Designing a minibinder against an LppA-like lipoprotein

The target is an LppA-like lipoprotein from Humibacillus xanthopallidus, and the binder is a helical protein of 81 residues.

Target sequence: MTMRRGDGGRSGRGGPRTPVAGPRRRTLVAAAAALALLAGCTGSSGLTSEQARAAYDPVLQDVAKAAAGPLGAKWKDGTGGGTNLTTEGCRWFTKTMTAELDPTQTPDWDAVIADTKAALAAHGFPPAQQSQLTGGFTGIEAHDDKGARVTIQSKGTTNIRVSVPVNGPC

Starting binder: DEALKILKILKKNVDELMELVLKAEGNGPLGKELKERAKEGDHELFLSIIAKFFLKQGITAEQVKKMKPEEIVAELKKAMQ

In silico complex, binder last:
Amino acid sequence: MTMRRGDGGRSGRGGPRTPVAGPRRRTLVAAAAALALLAGCTGSSGLTSEQARAAYDPVLQDVAKAAAGPLGAKWKDGTGGGTNLTTEGCRWFTKTMTAELDPTQTPDWDAVIADTKAALAAHGFPPAQQSQLTGGFTGIEAHDDKGARVTIQSKGTTNIRVSVPVNGPC
Amino acid sequence: DEALKILKILKKNVDELMELVLKAEGNGPLGKELKERAKEGDHELFLSIIAKFFLKQGITAEQVKKMKPEEIVAELKKAMQ
Repeated sequence: MTMRRGDGGRSGRGGPRTPVAGPRRRTLVAAAAALALLAGCTGSSGLTSEQARAAYDPVLQDVAKAAAGPLGAKWKDGTGGGTNLTTEGCRWFTKTMTAELDPTQTPDWDAVIADTKAALAAHGFPPAQQSQLTGGFTGIEAHDDKGARVTIQSKGTTNIRVSVPVNGPC
Repeated sequence: DEALKILKILKKNVDELMELVLKAEGNGPLGKELKERAKEGDHELFLSIIAKFFLKQGITAEQVKKMKPEEIVAELKKAMQ
């Protein structure tokens, strides 16, 4: 194959051309990384509701247990769950676990993060981080590589739940 | 996708919708479920239930966009009984 077109940077295949893509921004790299991440997260498209329950009900129980001390929470089984349509597509949800805390006190989220780290790691989650939450709740979230999310949130009313992307239908 | 459009519209006022639902009469199955979602602060499932209801009734995102929170809850109330 001779250089008929005169562009090694575009053989679609050739060595990384690099400079061109050009010169301006690494936006291409970011886009490629995002696509690779989506491809690496095939689990989100491969989980059934039954697989999600088997994988993530134990996460809920273990993380709730670890969070109980630093929150001062006595967890009760909540309601809800199952597969639901969200702004992020179809997700499967555990039941919540709920507690009532003092609404005038903000939980020590650093302590909750520290005390849930081992339970999260045992289930393939990184340490949790504080996150923006709706409705005046404060809280934390952790995500695994399948797009599952553990959320603990409180404004007196306190809950924990796990969810994960699943195939529809919703 | 119509369902996603409805969800995004409802999310803008989710706190007010939850307050209004908790005050509303209606303890049928839909009413109980919505009130439990609101009591638990479960905004995602709360909105999902409402969006599915509107889709099932043939209510479009354009119609929902024109509704105030009180009107949205009034529509839900018909089915919450």

The site spans target strands carrying Thr79, Leu85, Phe93, Glu100, Arg149 and Arg161, and loops carrying Thr87, Glu88 and Thr134. Every structure and outcome here is computed, with no binding measurement behind it. Each round edits the binder and compares it with the baseline, the best design so far.

1. What does changing aspartate 42 to asparagine do? The variant outperforms the starting design in silico and becomes the baseline. In the loop between helices 2 and 3, Asp42 forms a salt bridge with target Arg161, whereas neutral Asn42 simply rests against it. Binder Asp15 gains a hydrogen bond to the target's Gly135 backbone, and binder Glu40 rearranges its contacts. The salt bridge appears dispensable, though the source of the gain is unclear.

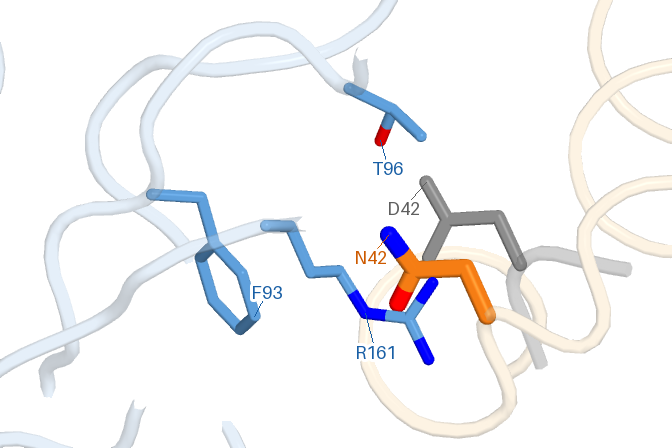
Aspartate 42 to asparagine near Phe93, Thr96 and Arg161, with the old side chain gray, the new one orange and target residues blue. Each close-up shows one of several predicted models, with close polar atoms joined by dashes; some don't hold up in repeat predictions, and the text doesn't count them.

2. How does helix 3 take glutamate 44 to lysine with leucine 45 to arginine? Predicted affinity is far lower. In the baseline, Glu44 pairs with target Arg149, and both residues lie against target Phe93. The variant has no reliable placement, plausibly because it brings positive charges to an arginine-bearing surface.

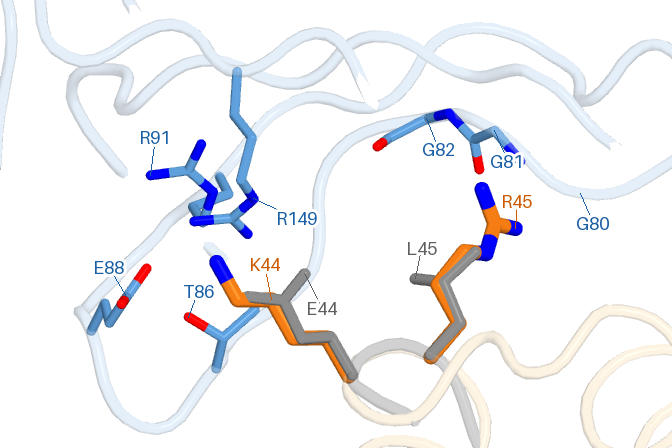
Glutamate 44 to lysine and leucine 45 to arginine, overlaid on the baseline pose near Glu88, Arg91 and Arg149.

3. What about glutamate 44 to leucine alone? The modelled interaction gets much weaker, and the binder's position is again uncertain. Leucine could in principle cover target Phe93, but it cannot pair with Arg149, which suggests that the charge matters.

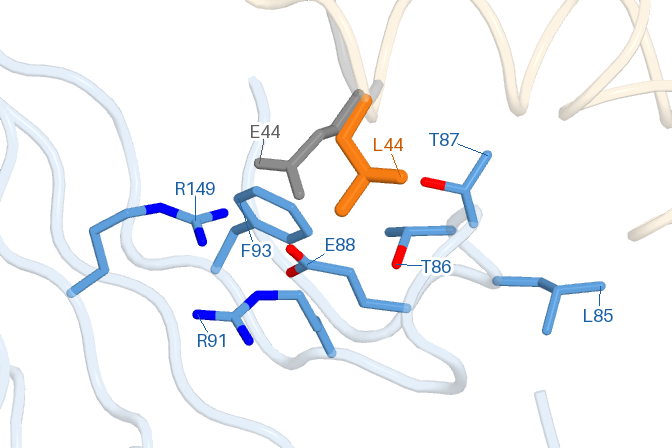
Glutamate 44 to leucine, overlaid on the baseline pose near Phe93 and Arg149.

4. In helix 1, what follows from leucine 7 to valine with lysine 11 to glutamate? The pair badly underperforms in silico. Val7 keeps the contacts with target Leu85 and Thr86 and adds Thr87, while Glu11 touches Thr87 without the hydrogen bond lysine makes. These modest shifts do not explain so large a drop.

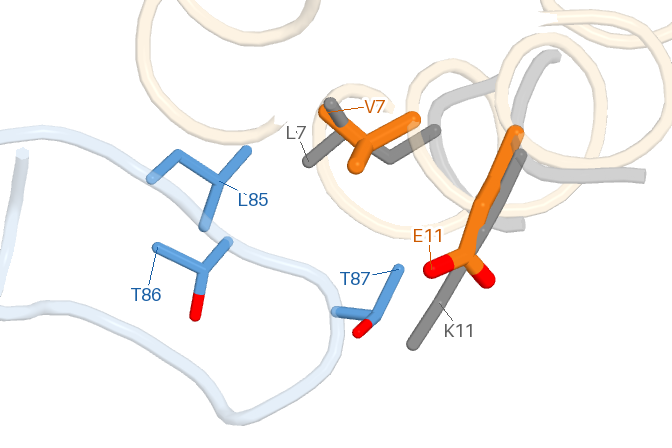
Leucine 7 to valine and lysine 11 to glutamate beside Leu85, Thr86 and Thr87.

5. How do aspartate 15 to asparagine and glutamate 44 to glutamine fare? Predicted affinity falls sharply, and no dependable pose emerges. Asp15, in helix 1, hydrogen-bonds to target Thr134 and the Gly135 backbone. Both amides keep the shape of the acids but remove their charge. Losing the salt bridge to target Arg149 is a likely cause, though the edit at 15 may contribute.

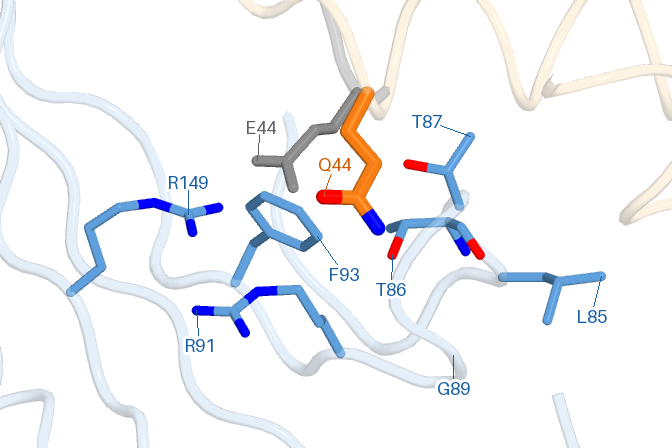
Glutamate 44 to glutamine, overlaid on the baseline pose near Phe93 and Arg149.

6. What happens when aspartate 1 to glutamate accompanies glutamate 44 to leucine? The variant falls far below the baseline in silico, with no trustworthy placement. Asp1, at the chain's tip, only grazes target Leu85, and lengthening it does not offset Leu44, which produces a large drop by itself in round 3.

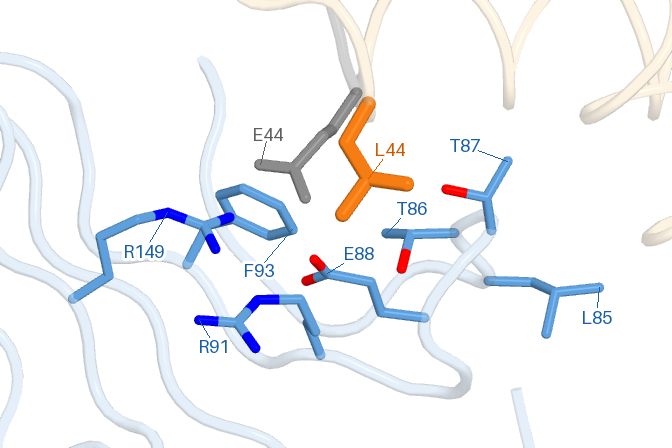
Glutamate 44 to leucine, overlaid on the baseline pose near Glu88, Phe93 and Arg149.

7. What comes of aspartate 15 to tyrosine with glutamate 40 to leucine? The modelled interaction gets weaker. Tyr15 lies against target Gly135 without aspartate's hydrogen bonds. In helix 2, Leu40 shifts from target Thr96 toward Thr98 and Thr157, keeping its backbone hydrogen bond to Asn159 but losing those to Gln153 and Arg161. Either loss of polar contacts could be responsible.

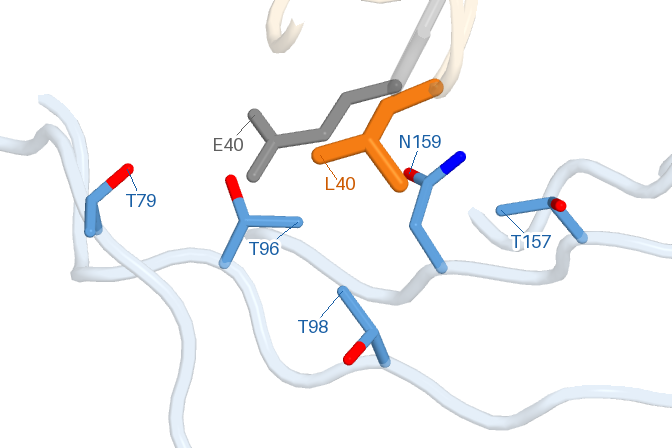
Glutamate 40 to leucine among Thr96, Thr98, Thr157 and Asn159.

8. How does the design respond to asparagine 42 to tyrosine with glutamate 44 to tyrosine? Predicted affinity is much lower, and the pose cannot be established. Bulky rings replace the small amide beside target Arg161 and the acid paired with Arg149, so crowding or lost charge could be at work.

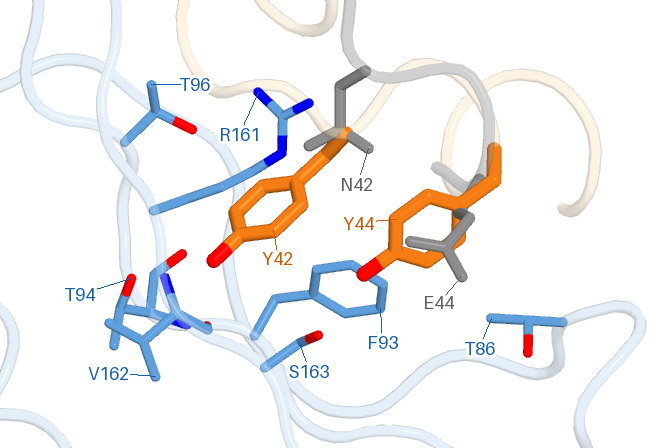
Asparagine 42 and glutamate 44 each changed to tyrosine, overlaid on the baseline pose near Phe93 and Arg161.

9. And lysine 11 to tyrosine with asparagine 42 to methionine? The modelled interaction is about as strong as before, so the baseline stays. Tyr11 trades a hydrogen bond to target Thr87 for packing, and Met42 rests on Arg161 as asparagine does. Both positions seem to allow some variety.

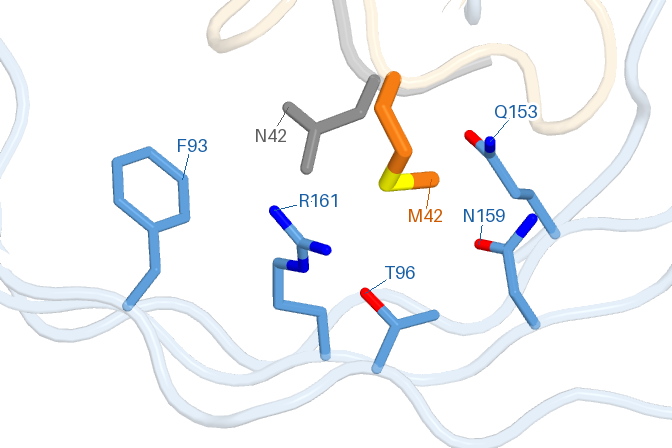
Asparagine 42 to methionine near Phe93, Gln153 and Arg161.

10. What is the effect of alanine 3 to glutamine with histidine 43 to proline? The pair outperforms the baseline in silico and is carried forward. In helix 1, the longer Gln3 settles against target Leu85, which alanine hardly reaches. Pro43 keeps contact with target Thr134 but gives up histidine's hydrogen bond. Proline often suits the start of a helix and may steady helix 3, though neither edit can be credited alone.

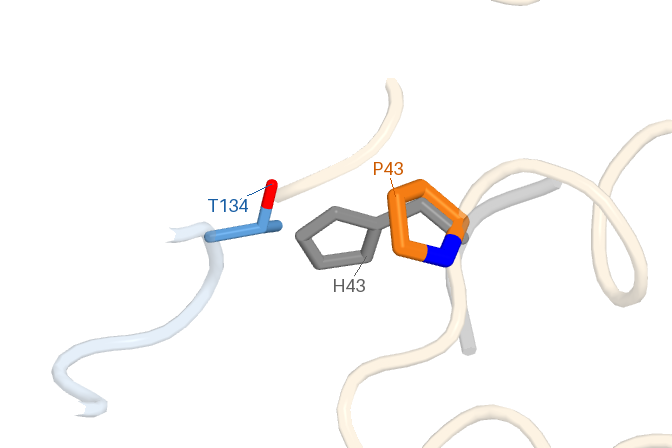
Histidine 43 to proline beside Thr134.

11. What does glutamate 44 to tyrosine do by itself? The modelled interaction weakens greatly. Tyr44 lies against target Thr86, Phe93 and Arg149, and it hydrogen-bonds to Glu88, removing a like-charge encounter. Apparently none of this makes up for the salt bridge to Arg149.

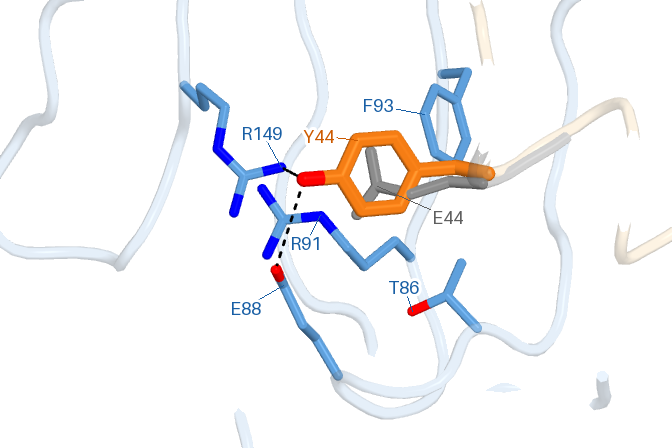
Glutamate 44 to tyrosine among Thr86, Glu88, Phe93 and Arg149.

12. Does leucine 4 to arginine make a difference? Predicted affinity is essentially unchanged, and the edit is not kept. From helix 1, Arg4 retains leucine's contact with target Thr87, hydrogen-bonds to its backbone and reaches Glu88. Binder Lys11 meanwhile loses its hydrogen bond to Thr87, perhaps cancelling any gain.

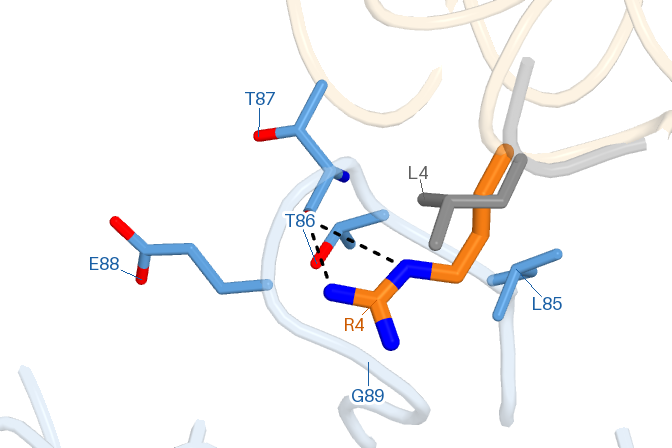
Leucine 4 to arginine beside Thr87 and Glu88.

13. In helix 2, how does arginine 37 to asparagine fare? It underperforms by a wide margin in silico. Arg37 hydrogen-bonds to target Thr79, while the shorter Asn37 makes no lasting contact. Binder Glu40 gains a salt bridge with target Arg161, but backbone hydrogen bonds from binder Glu40 and Gly41 disappear. Reaching Thr79 may help seat this stretch.

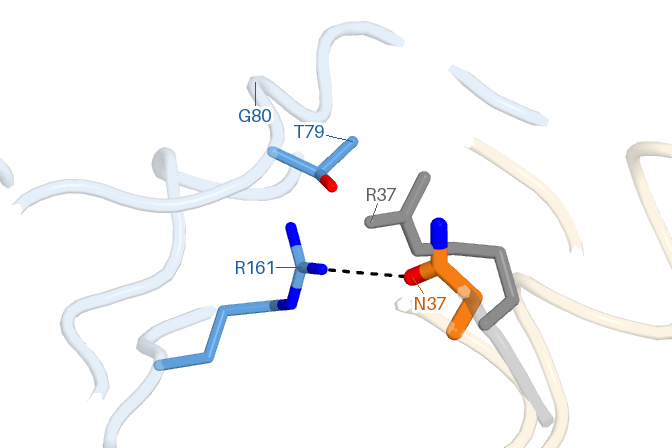
Arginine 37 to asparagine near Thr79 and Arg161.

14. What about arginine 37 to leucine with lysine 39 to arginine? Predicted affinity is higher, and both edits join the baseline. Leu37 packs against target Thr79 instead of hydrogen-bonding to it, while binder Glu40 regains hydrogen bonds there. Also in helix 2, Lys39 only brushes target Phe137 and Thr157, but Arg39 forms a salt bridge with Glu100. Either edit, or both, may supply the gain.

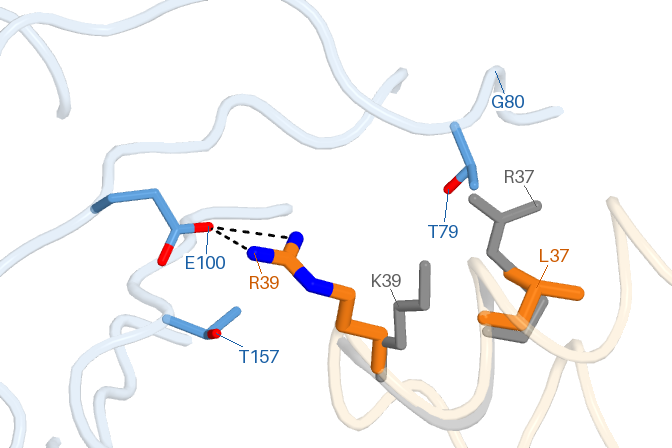
Arginine 37 to leucine and lysine 39 to arginine near Thr79 and Glu100.

15. Does leucine 55 to valine matter? The variant roughly matches the baseline in silico and is set aside. Neither side chain at this helix 3 position stays in contact with the target, which fits the neutral result.

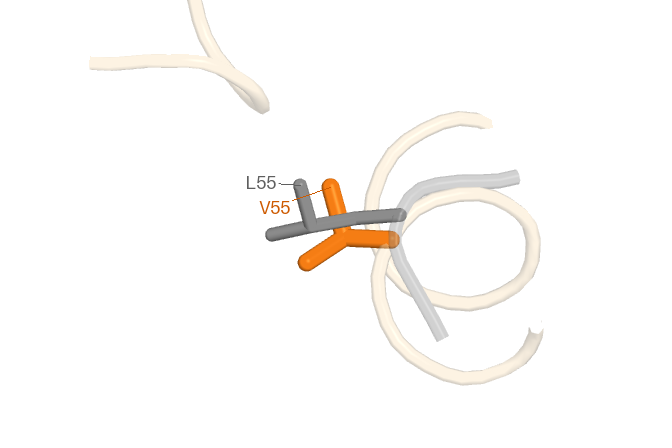
Leucine 55 to valine, with no target residue near enough to draw.

16. What results from leucine 37 to threonine with glutamate 40 to tyrosine? The modelled interaction gets far weaker. Thr37 loses touch with target Thr79. Tyr40 lies toward target Thr157 and hydrogen-bonds to Glu100, giving up glutamate's bonds to Thr79. Binder Glu36 picks up hydrogen bonds to that threonine, apparently without compensating.

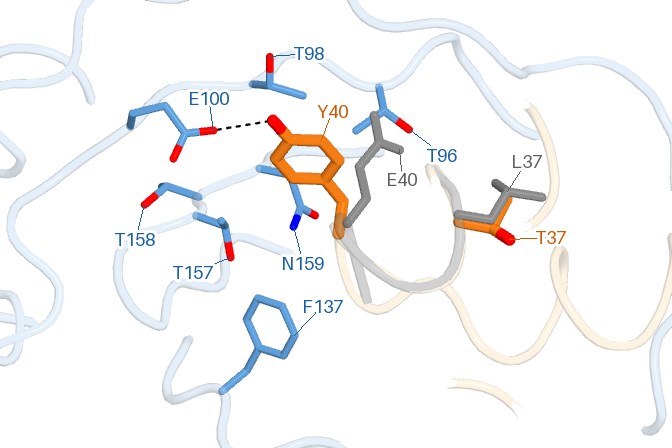
Leucine 37 to threonine and glutamate 40 to tyrosine, with Thr98, Glu100 and Thr157.

17. How do glycine 26 to alanine and serine 48 to asparagine compare? Predicted affinity holds about level, leaving the baseline in place. Loop position 26 has no stable target contact either way. In helix 3, Asn48 loses serine's hydrogen bond to target Asn84 but still touches it and bonds to the Leu85 backbone, which may be enough.

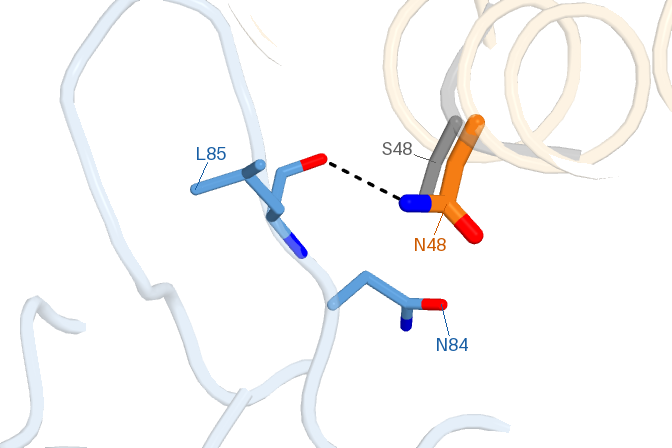
Serine 48 to asparagine beside Asn84 and Leu85.

18. What do leucine 37 to phenylalanine and arginine 39 to valine bring? The pair strongly underperforms in silico. Phe37 fails to hold leucine's contact with target Thr79, so size alone seems insufficient. Short, uncharged Val39 forfeits the salt bridge with target Glu100 and just skims Asn159. Both losses may count.

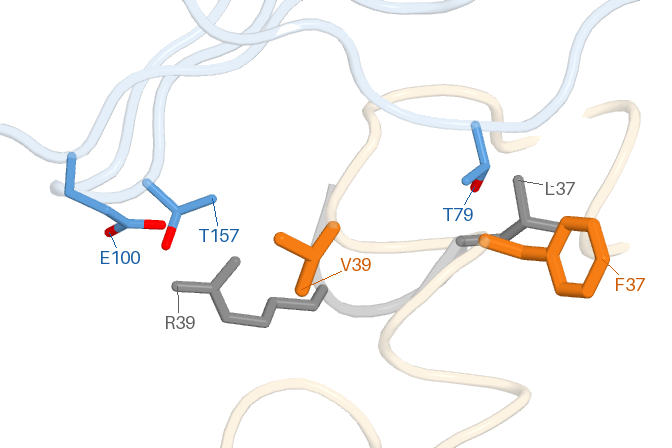
Leucine 37 to phenylalanine and arginine 39 to valine near Thr79 and Glu100.

The best design overall comes from round 14 and carries Gln3, Leu37, Arg39, Asn42 and Pro43. It far outperforms the start in silico, with a confidently predicted interface.

Final binder: DEQLKILKILKKNVDELMELVLKAEGNGPLGKELKELAREGNPELFLSIIAKFFLKQGITAEQVKKMKPEEIVAELKKAMQ

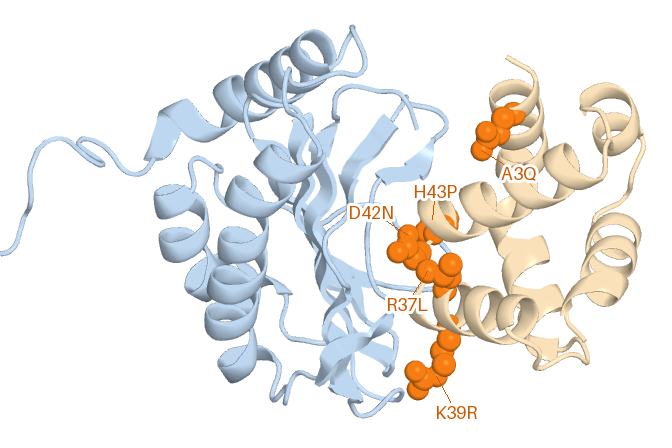
The final complex, with the target pale blue, the binder pale orange and side chains that differ from the start as orange spheres.

Above all, the predictions favor glutamate at binder position 44, against target Phe93 and paired with Arg149. Every variant that replaces it, whether with a positive, hydrophobic, amide or aromatic side chain, fares far worse. In helix 2, they favor leucine at 37 to reach target Thr79, arginine at 39 to pair with Glu100, and glutamate at 40 to hydrogen-bond to Thr79. Variants with asparagine, threonine or phenylalanine at 37, or leucine or tyrosine at 40, all lose ground, though mostly alongside another edit.

Binder position 42 does well with a neutral side chain against target Arg161, and Pro43 and Gln3 are favored as a pair. Leu7, Asp15 and Leu45 are best left in place against the target's Leu85, Thr134 and Phe93 respectively, although none is tested alone, and Val7 with Glu11 is a combination to avoid. Binder positions 4, 26, 48 and 55 tolerate the edits tried. Throughout, the predictions give little reason to trade a well-placed polar contact for extra bulk.